Engineer: The starting design is an antibody Fv against putative replication factor A protein 3 from Hamiltosporidium magnivora, possibly one domain of it.

Target: MFINKDSLKNHINETVQIIGKVSRIEPPLIFLNTPEGDIKVTFVNLHKYTKSYICVTGKVQQDLTIQEIHVDHMGDNFDVEVYERIDK

Starting design: VH: EVQLVESGGGLVKPGGSLRLSCAASGFTFTKAFMNWVRQAPGKGLEWVGRISILPGSNPTDYAAPVKGRFTISRDDSKNTLYLQMNSLKSEDTAVYYCTTSYVTADDFEIRSYWGQGTLVTVSS VL: QSVLTQPPSVSGAPGQRVTISCTGSSSNIGGGEEVYWYQQLPGTAPKLIIYGNDDRASGVPDRFSASKSGPSASLAITGLQAEDEADYYCQSYDGYSKYYSVFGTGTKVTVL

Backbone model:
């Protein structure tokens, strides 16, 4: 289920999907930039991270960080404007 | 510049114990995943376990053959990784490598470095 | 404990291309886990050469390349040179026990 930052509090202990750009890495955290602000993602394994859009699948924690389960790279042709309209 | 130096290997009888150390330098130890990997003589690489970098706790994970017998710990003030090996068996005979993995902040590159290894021989 | 399957050996003449396969399952590579490749020269520790399926580590020549498709990965060495004679290992993660590393069985590359 794709969600945005403002909805995280409604999905604690649930597995969600969020698309954003990696803005900063401070191990064990990734900062995932979204229109509503950065979301902190705790990574469990090292991944190849790009400066383009990624989709993080992960479990929402009590402190509203996401514990990573899976990362998909959206590629250079990802249309973020279409995606943001769907999330309205 | 990055160095990992293992020590503490040697000959031990079955049922015995050894503690391996890995002195690290040239990178930010607290931001690096640390692993132990072993290689039996003439054989391939086998993952032994890892220690996480989560603040306040450092969760550990182990391969099935060593779970309950081996314990990984780290001392961030000394930049040192440890492997406590108990109830050793002949199948634990191997060169034990300390290895680090981390991601760079600027380019998001993955770096990985390995020590020279230390030999553990478990034999009567 | 899972293992990734590699051929025991491959060989080629200088200047030729060799490839090394690495076959996993849906619980690792086939489940989307990334693939790493290591080179182990005789008598030395392994060295990372490929990360993230297809990115070369710093200082690795561009005659090394890799790819992943489904449950399988492949390392290619073009322009084979004598110094490429080594053991090569793939590595990934277990998709169920996310913290567990899985190594390949290893492949000896011989330069004829």

How does it sit?

Analyst: Nothing here is synthesized or tested; structures and binding effects alike are predictions. Numbering is sequential along each chain, and residues without a VH or VL label are the target's.

VH covers a largely hydrophobic surface: VH Phe108 rests against Val22, Ile25 and Tyr49, VH Val103 against Ile25 and Leu46, and VH Ile53 against Pro27 and Pro28. VH Arg50 hydrogen-bonds to Asn45 and the Val44 backbone, while VL Asp54 and VL Asp55 form salt bridges with Lys48.

Engineer: What does VH Ala105Glu do to binding?

Analyst: It is predicted to enhance binding. The alanine has no lasting contact, whereas the longer glutamate reaches Pro27, probably extending the covered surface. This design becomes the parent sequence.

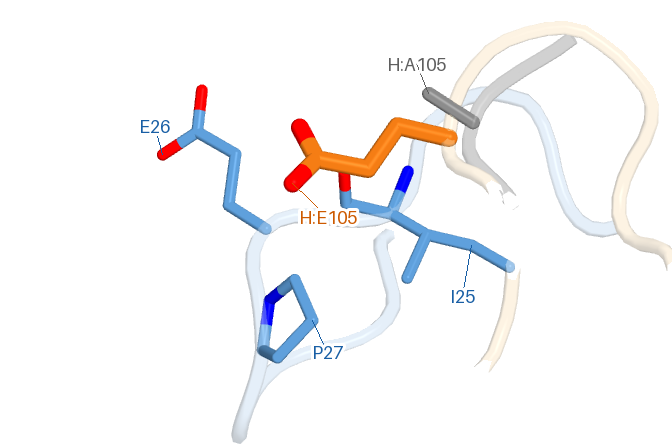
VH Ala105Glu near Ile25, Glu26 and Pro27, with the old side chain gray, the new one orange and target residues blue. Each close-up shows one of several predicted models, with close polar atoms joined by dashes; the text counts only contacts that most of the models share.

Engineer: Should VH Val103Ala + VL Tyr36His + VL Asp54Asn bind worse than the parent sequence?

Analyst: No, it is predicted to bind about the same, so the parent stays. VH Ala103 keeps Ile25 and trades Leu46 for Tyr49. VL His36 keeps the hydrogen bond to Leu46's backbone and also leans on that residue, while neutral VL Asn54 gives up the Lys48 salt bridge. Gains and losses may cancel.

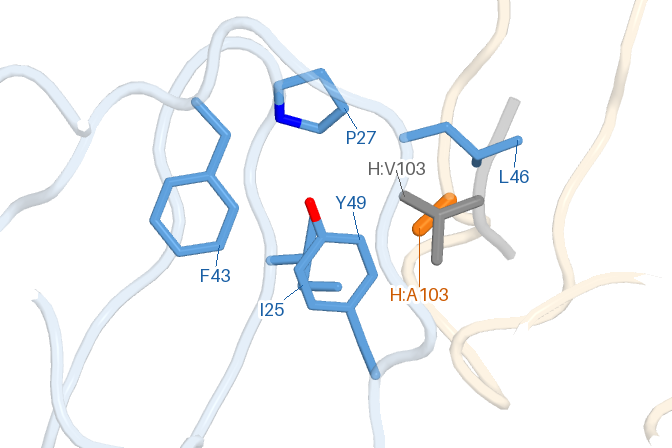
VH Val103Ala with Ile25, Leu46 and Tyr49.

Engineer: Is VH Phe108Tyr + VL Glu33Asp + VL Asp54Asn a gain, a loss or neutral?

Analyst: A predicted loss. VH Tyr108 lets go of Val22, and the salt bridge from VL position 54 to Lys48 becomes a hydrogen bond. VL position 33 only grazes His70 either way. The added hydroxyl may suit the hydrophobic patch poorly, but its effect is not isolated.

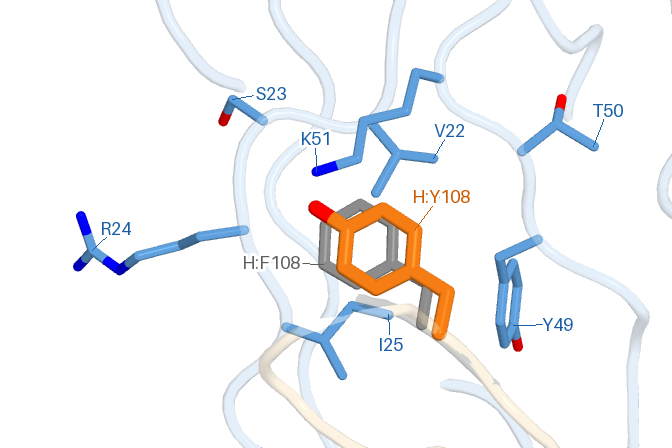
VH Phe108Tyr with Val22, Ile25 and Tyr49.

Engineer: How does VH Leu54Val + VL Tyr93Lys affect binding?

Analyst: It should enhance binding, by prediction, and becomes the parent sequence. VH Val54 loses the leucine's faint contact with Pro28 and Thr42, and VL Lys93 only brushes Asn45, where the tyrosine lay against it. These thinner contacts do not explain the gain.

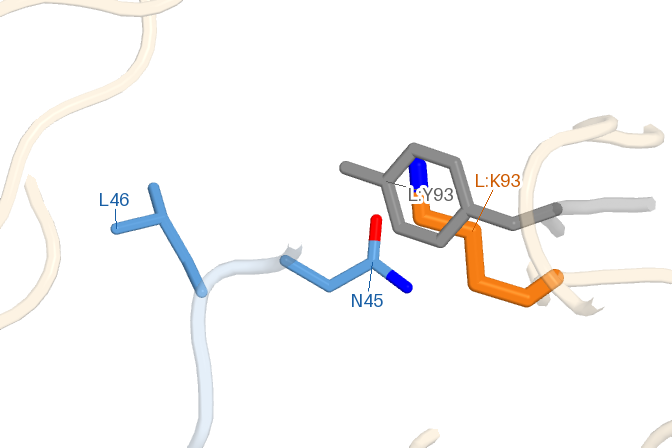
VL Tyr93Lys beside Asn45 and Leu46.

Engineer: Would VH Ile53Val + VL Gly52Asn bind worse than this parent?

Analyst: Yes, far worse in the prediction. Shorter VH Val53 keeps Pro28 but loses Phe43. VL Asn52 presses against Lys48, which the glycine hardly reached, while VL Glu34 and VL Asp55 lose their close fit to that lysine. Lost hydrophobic contact or crowding could be responsible.

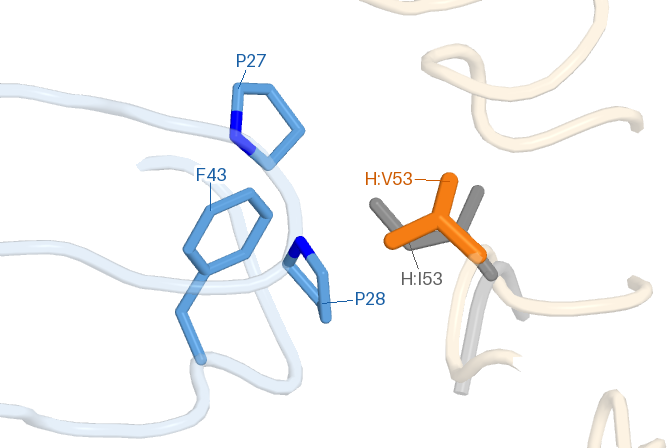
VH Ile53Val with Pro27, Pro28 and Phe43.

Engineer: How would you label VH Phe108Tyr + VH Ile110Phe?

Analyst: A large predicted loss. VH Tyr108 gains a hydrogen bond to the Ser23 backbone but leaves Arg24. VH Phe110 still meets Leu46, and VH Val103 slips off Ile25. Together, the bulkier side chains may disturb the fit of CDR-H3.

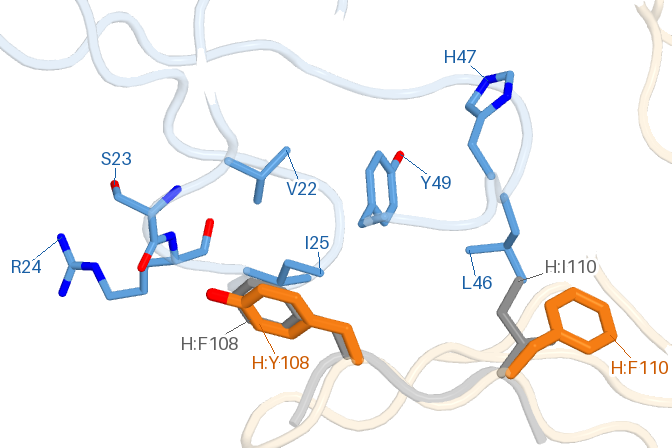
VH Phe108Tyr + VH Ile110Phe with Ser23, Ile25, Leu46 and Tyr49.

Engineer: Explain what VH Val103Thr does.

Analyst: It is predicted to impair binding, although both residues contact Ile25 and Leu46. Threonine has nearly valine's shape but swaps a methyl for a hydroxyl, which is probably costly to bury against hydrophobic side chains. That fits the earlier tolerance of nonpolar alanine, albeit alongside other mutations.

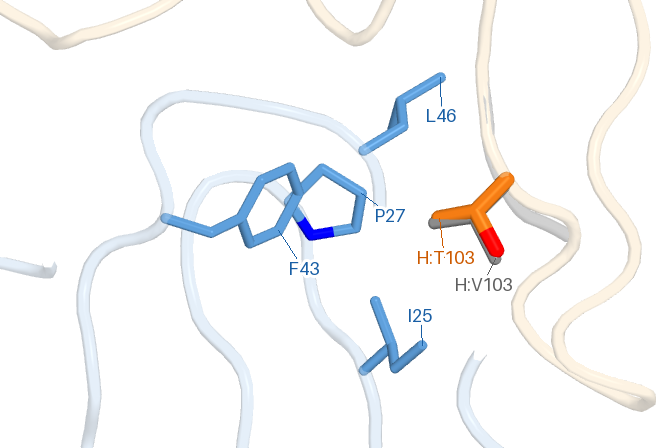
VH Val103Thr with Ile25, Phe43 and Leu46.

Engineer: Should VH Arg50Met + VH Ser101Ala + VH Asp107Phe fall behind the parent?

Analyst: Yes, its predicted binding is worse. Methionine cannot replace the arginine's hydrogen bonds to Asn45 and the Val44 backbone, the likeliest cause. VH positions 101 and 107 still only skim Leu46 and Thr50, respectively.

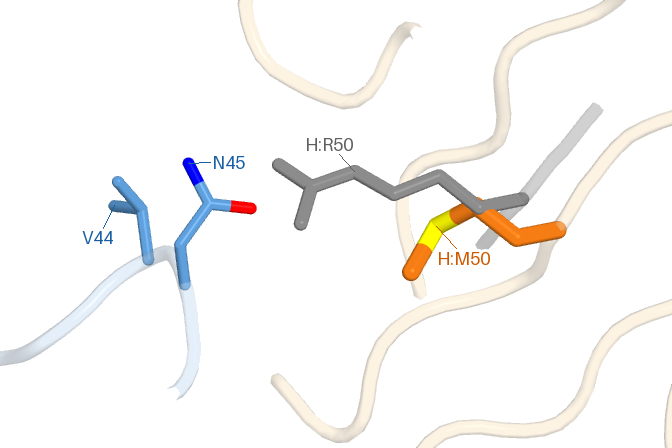
VH Arg50Met beside Val44 and Asn45.

Engineer: Gain, loss or neutral for VH Ser101Thr + VH Ile110Tyr + VL Tyr36Phe?

Analyst: A computed loss. All three sit by Leu46: VH Thr101 contacts it more closely than serine does, VH Tyr110 keeps the isoleucine's contact, and VL position 36 remains marginal. The contacts offer no clear cause, though an aromatic ring at VH position 110 again accompanies a loss.

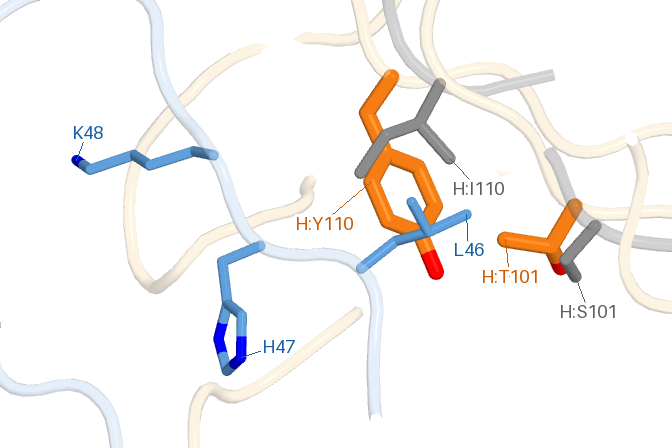
VH Ile110Tyr + VH Ser101Thr with Leu46, His47 and Lys48.

Engineer: What is the effect of VH Tyr102Phe + VH Phe108Leu?

Analyst: Binding is predicted to weaken. VH position 102 stays at the fringe of Leu46. VH Leu108 retains Val22, Ile25 and Tyr49 but loses Arg24, suggesting that a flat ring covers this patch better than a smaller, branched side chain.

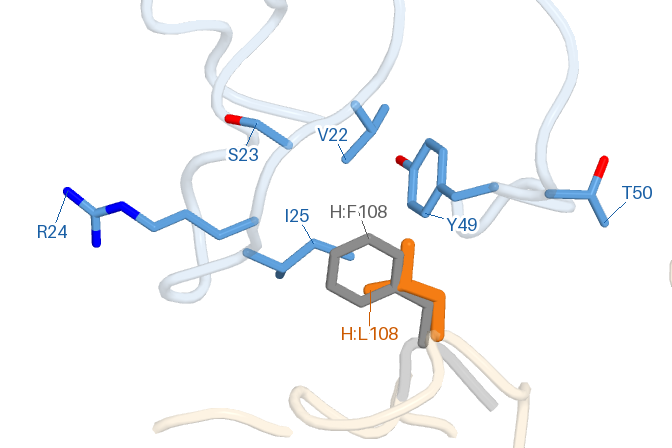
VH Phe108Leu with Val22, Arg24, Ile25 and Tyr49.

Engineer: Is VH Asp107Leu + VH Ile110Val + VL Tyr96Leu expected to bind worse?

Analyst: Yes, the prediction puts it below the parent. VH Val110, one carbon shorter, loosens the contact with Leu46, which may account for it. VH Leu107 loses a faint touch on Thr50, and VL position 96 has no stable contact before or after.

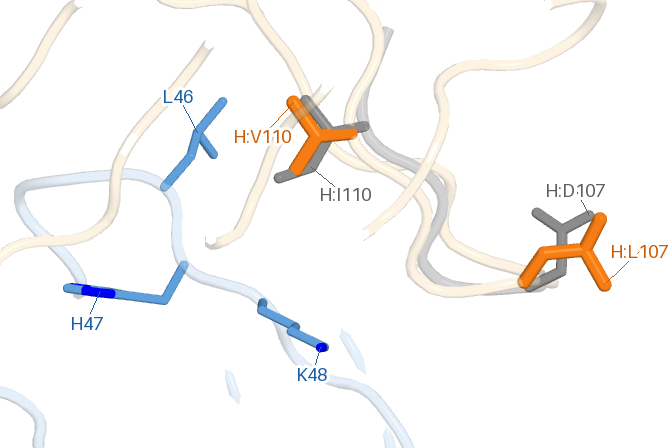
VH Ile110Val + VH Asp107Leu with Leu46, His47 and Lys48.

Engineer: Which label fits VH Tyr102Lys + VL Gly52Arg?

Analyst: A large predicted loss, with no reliable placement on the target, so new contacts cannot be read. In the parent, VH Tyr102 borders Leu46 and VL Gly52 borders Lys48. An arginine there might crowd and repel the target's lysine, but either mutation could be responsible.

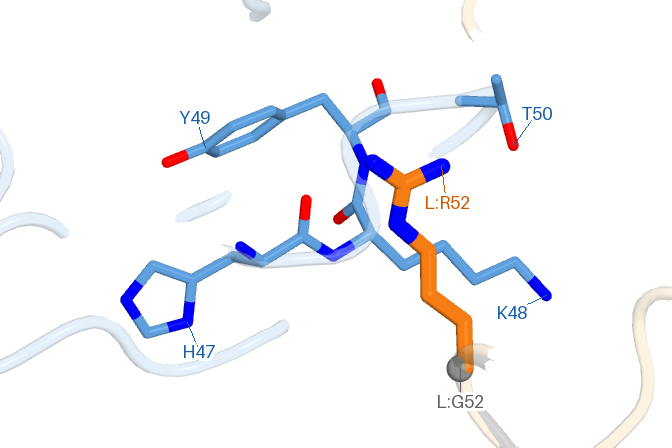
VL Gly52Arg, laid onto the parent's pose, near His47, Lys48 and Tyr49.

Engineer: What happens to binding with VH Gly56Ile + VH Ser101Glu + VL Tyr99Gly?

Analyst: It is predicted to improve, and this becomes the parent sequence. VH Glu101 settles against Leu46, which serine only skims, while VH position 56 stays clear of the target. VL Gly99 gives up the tyrosine's contact with Val44, but VL Lys98 takes it up. VH Phe108 also reaches Thr50, and VH Ile110 regains His47. The fit may tighten overall, though no single mutation can be credited.

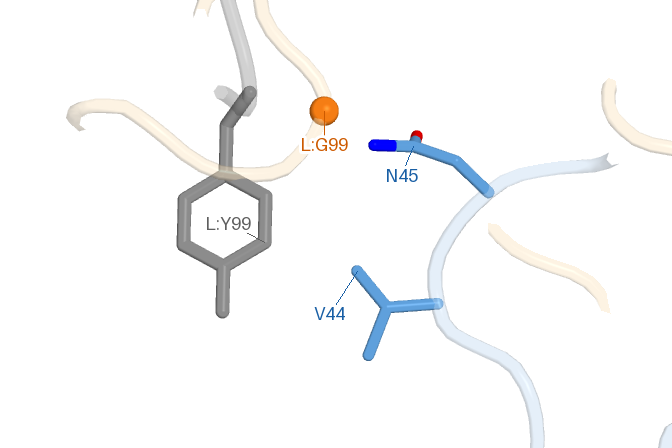
VL Tyr99Gly beside Val44 and Asn45.

Engineer: Should VH Glu101Leu + VH Phe108Gln bind worse than this parent?

Analyst: Yes, it is predicted to bind far worse. VH Leu101 still contacts Leu46. But the phenylalanine spans Val22 through Ile25, Tyr49 and Thr50, whereas polar VH Gln108 keeps only Ile25. Uncovering that patch is the probable cause.

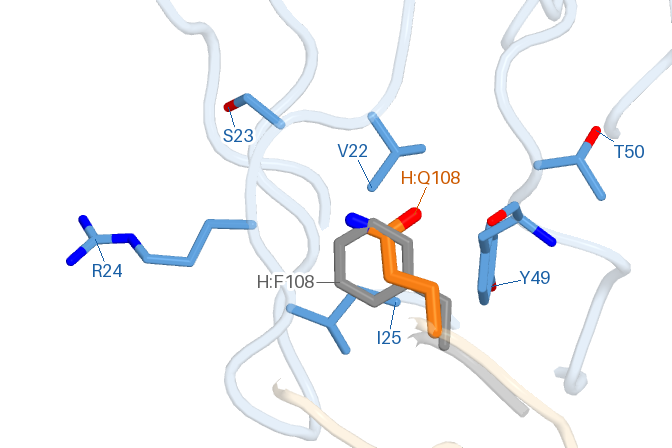
VH Phe108Gln with Val22, Ile25, Tyr49 and Thr50.

Engineer: Is VH Ile53Trp + VH Tyr102Pro a gain, a loss or neutral?

Analyst: A large computed loss. VH Trp53 keeps Pro27 and Pro28 but loses Phe43, perhaps being too bulky to reach in. VH Pro102 loses a light contact with Leu46 and may bend CDR-H3, since VH Phe108 also leaves Ser23 and Arg24.

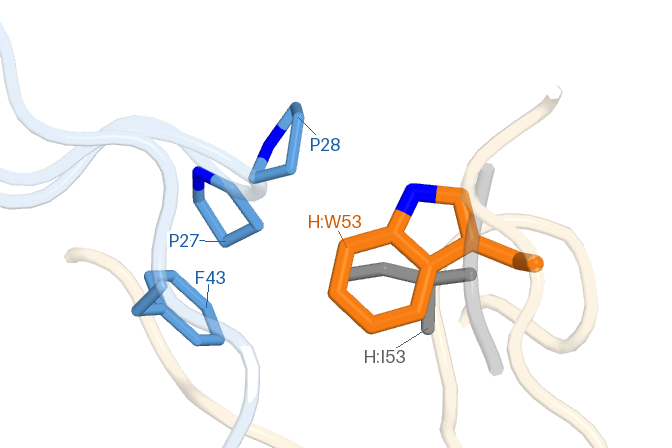
VH Ile53Trp with Pro27, Pro28 and Phe43.

Engineer: Which design is best overall?

Analyst: The one carrying VH Leu54Val + VH Gly56Ile + VH Ser101Glu + VH Ala105Glu + VL Tyr93Lys + VL Tyr99Gly. It is predicted to bind far better than the start, with a confidently modelled interface.

Final design: VH: EVQLVESGGGLVKPGGSLRLSCAASGFTFTKAFMNWVRQAPGKGLEWVGRISIVPISNPTDYAAPVKGRFTISRDDSKNTLYLQMNSLKSEDTAVYYCTTEYVTEDDFEIRSYWGQGTLVTVSS VL: QSVLTQPPSVSGAPGQRVTISCTGSSSNIGGGEEVYWYQQLPGTAPKLIIYGNDDRASGVPDRFSASKSGPSASLAITGLQAEDEADYYCQSKDGYSKGYSVFGTGTKVTVL

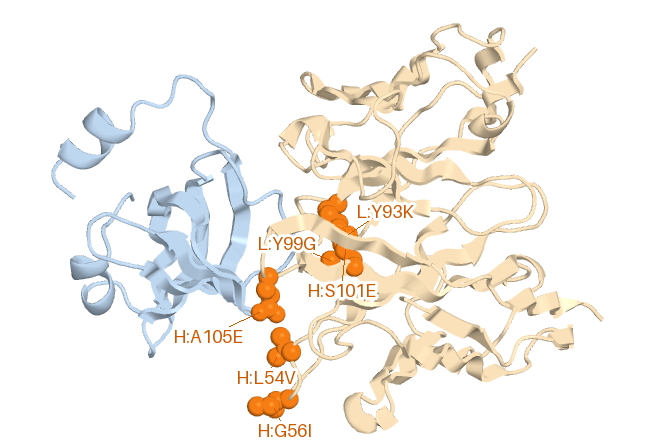
The whole final complex, with the target pale blue, the binder pale orange and side chains that differ from the start as orange spheres.

Engineer: What does this target want from a binder?

Analyst: The predictions favor closely fitted hydrophobic side chains: VH Phe108 over Val22, Ile25 and Tyr49, VH Val103 against Ile25 and Leu46, VH Ile110 on Leu46 and His47, and VH Ile53 reaching Phe43 beside the prolines. Around these, they favor VH Glu105 at Pro27, VH Arg50 bonding to Val44 and Asn45, and acidic VL residues near Lys48, although VL Asp54 is dispensable in one combination. VH Glu101 at Leu46 belongs to a favorable set.

They disfavor a hydroxyl at VH position 103. On the weaker evidence of combined mutations, avoid replacing VH Phe108 or VH Arg50, resizing VH Ile53 or VH Ile110, putting lysine or proline at VH position 102, and enlarging VL Gly52 beside Lys48.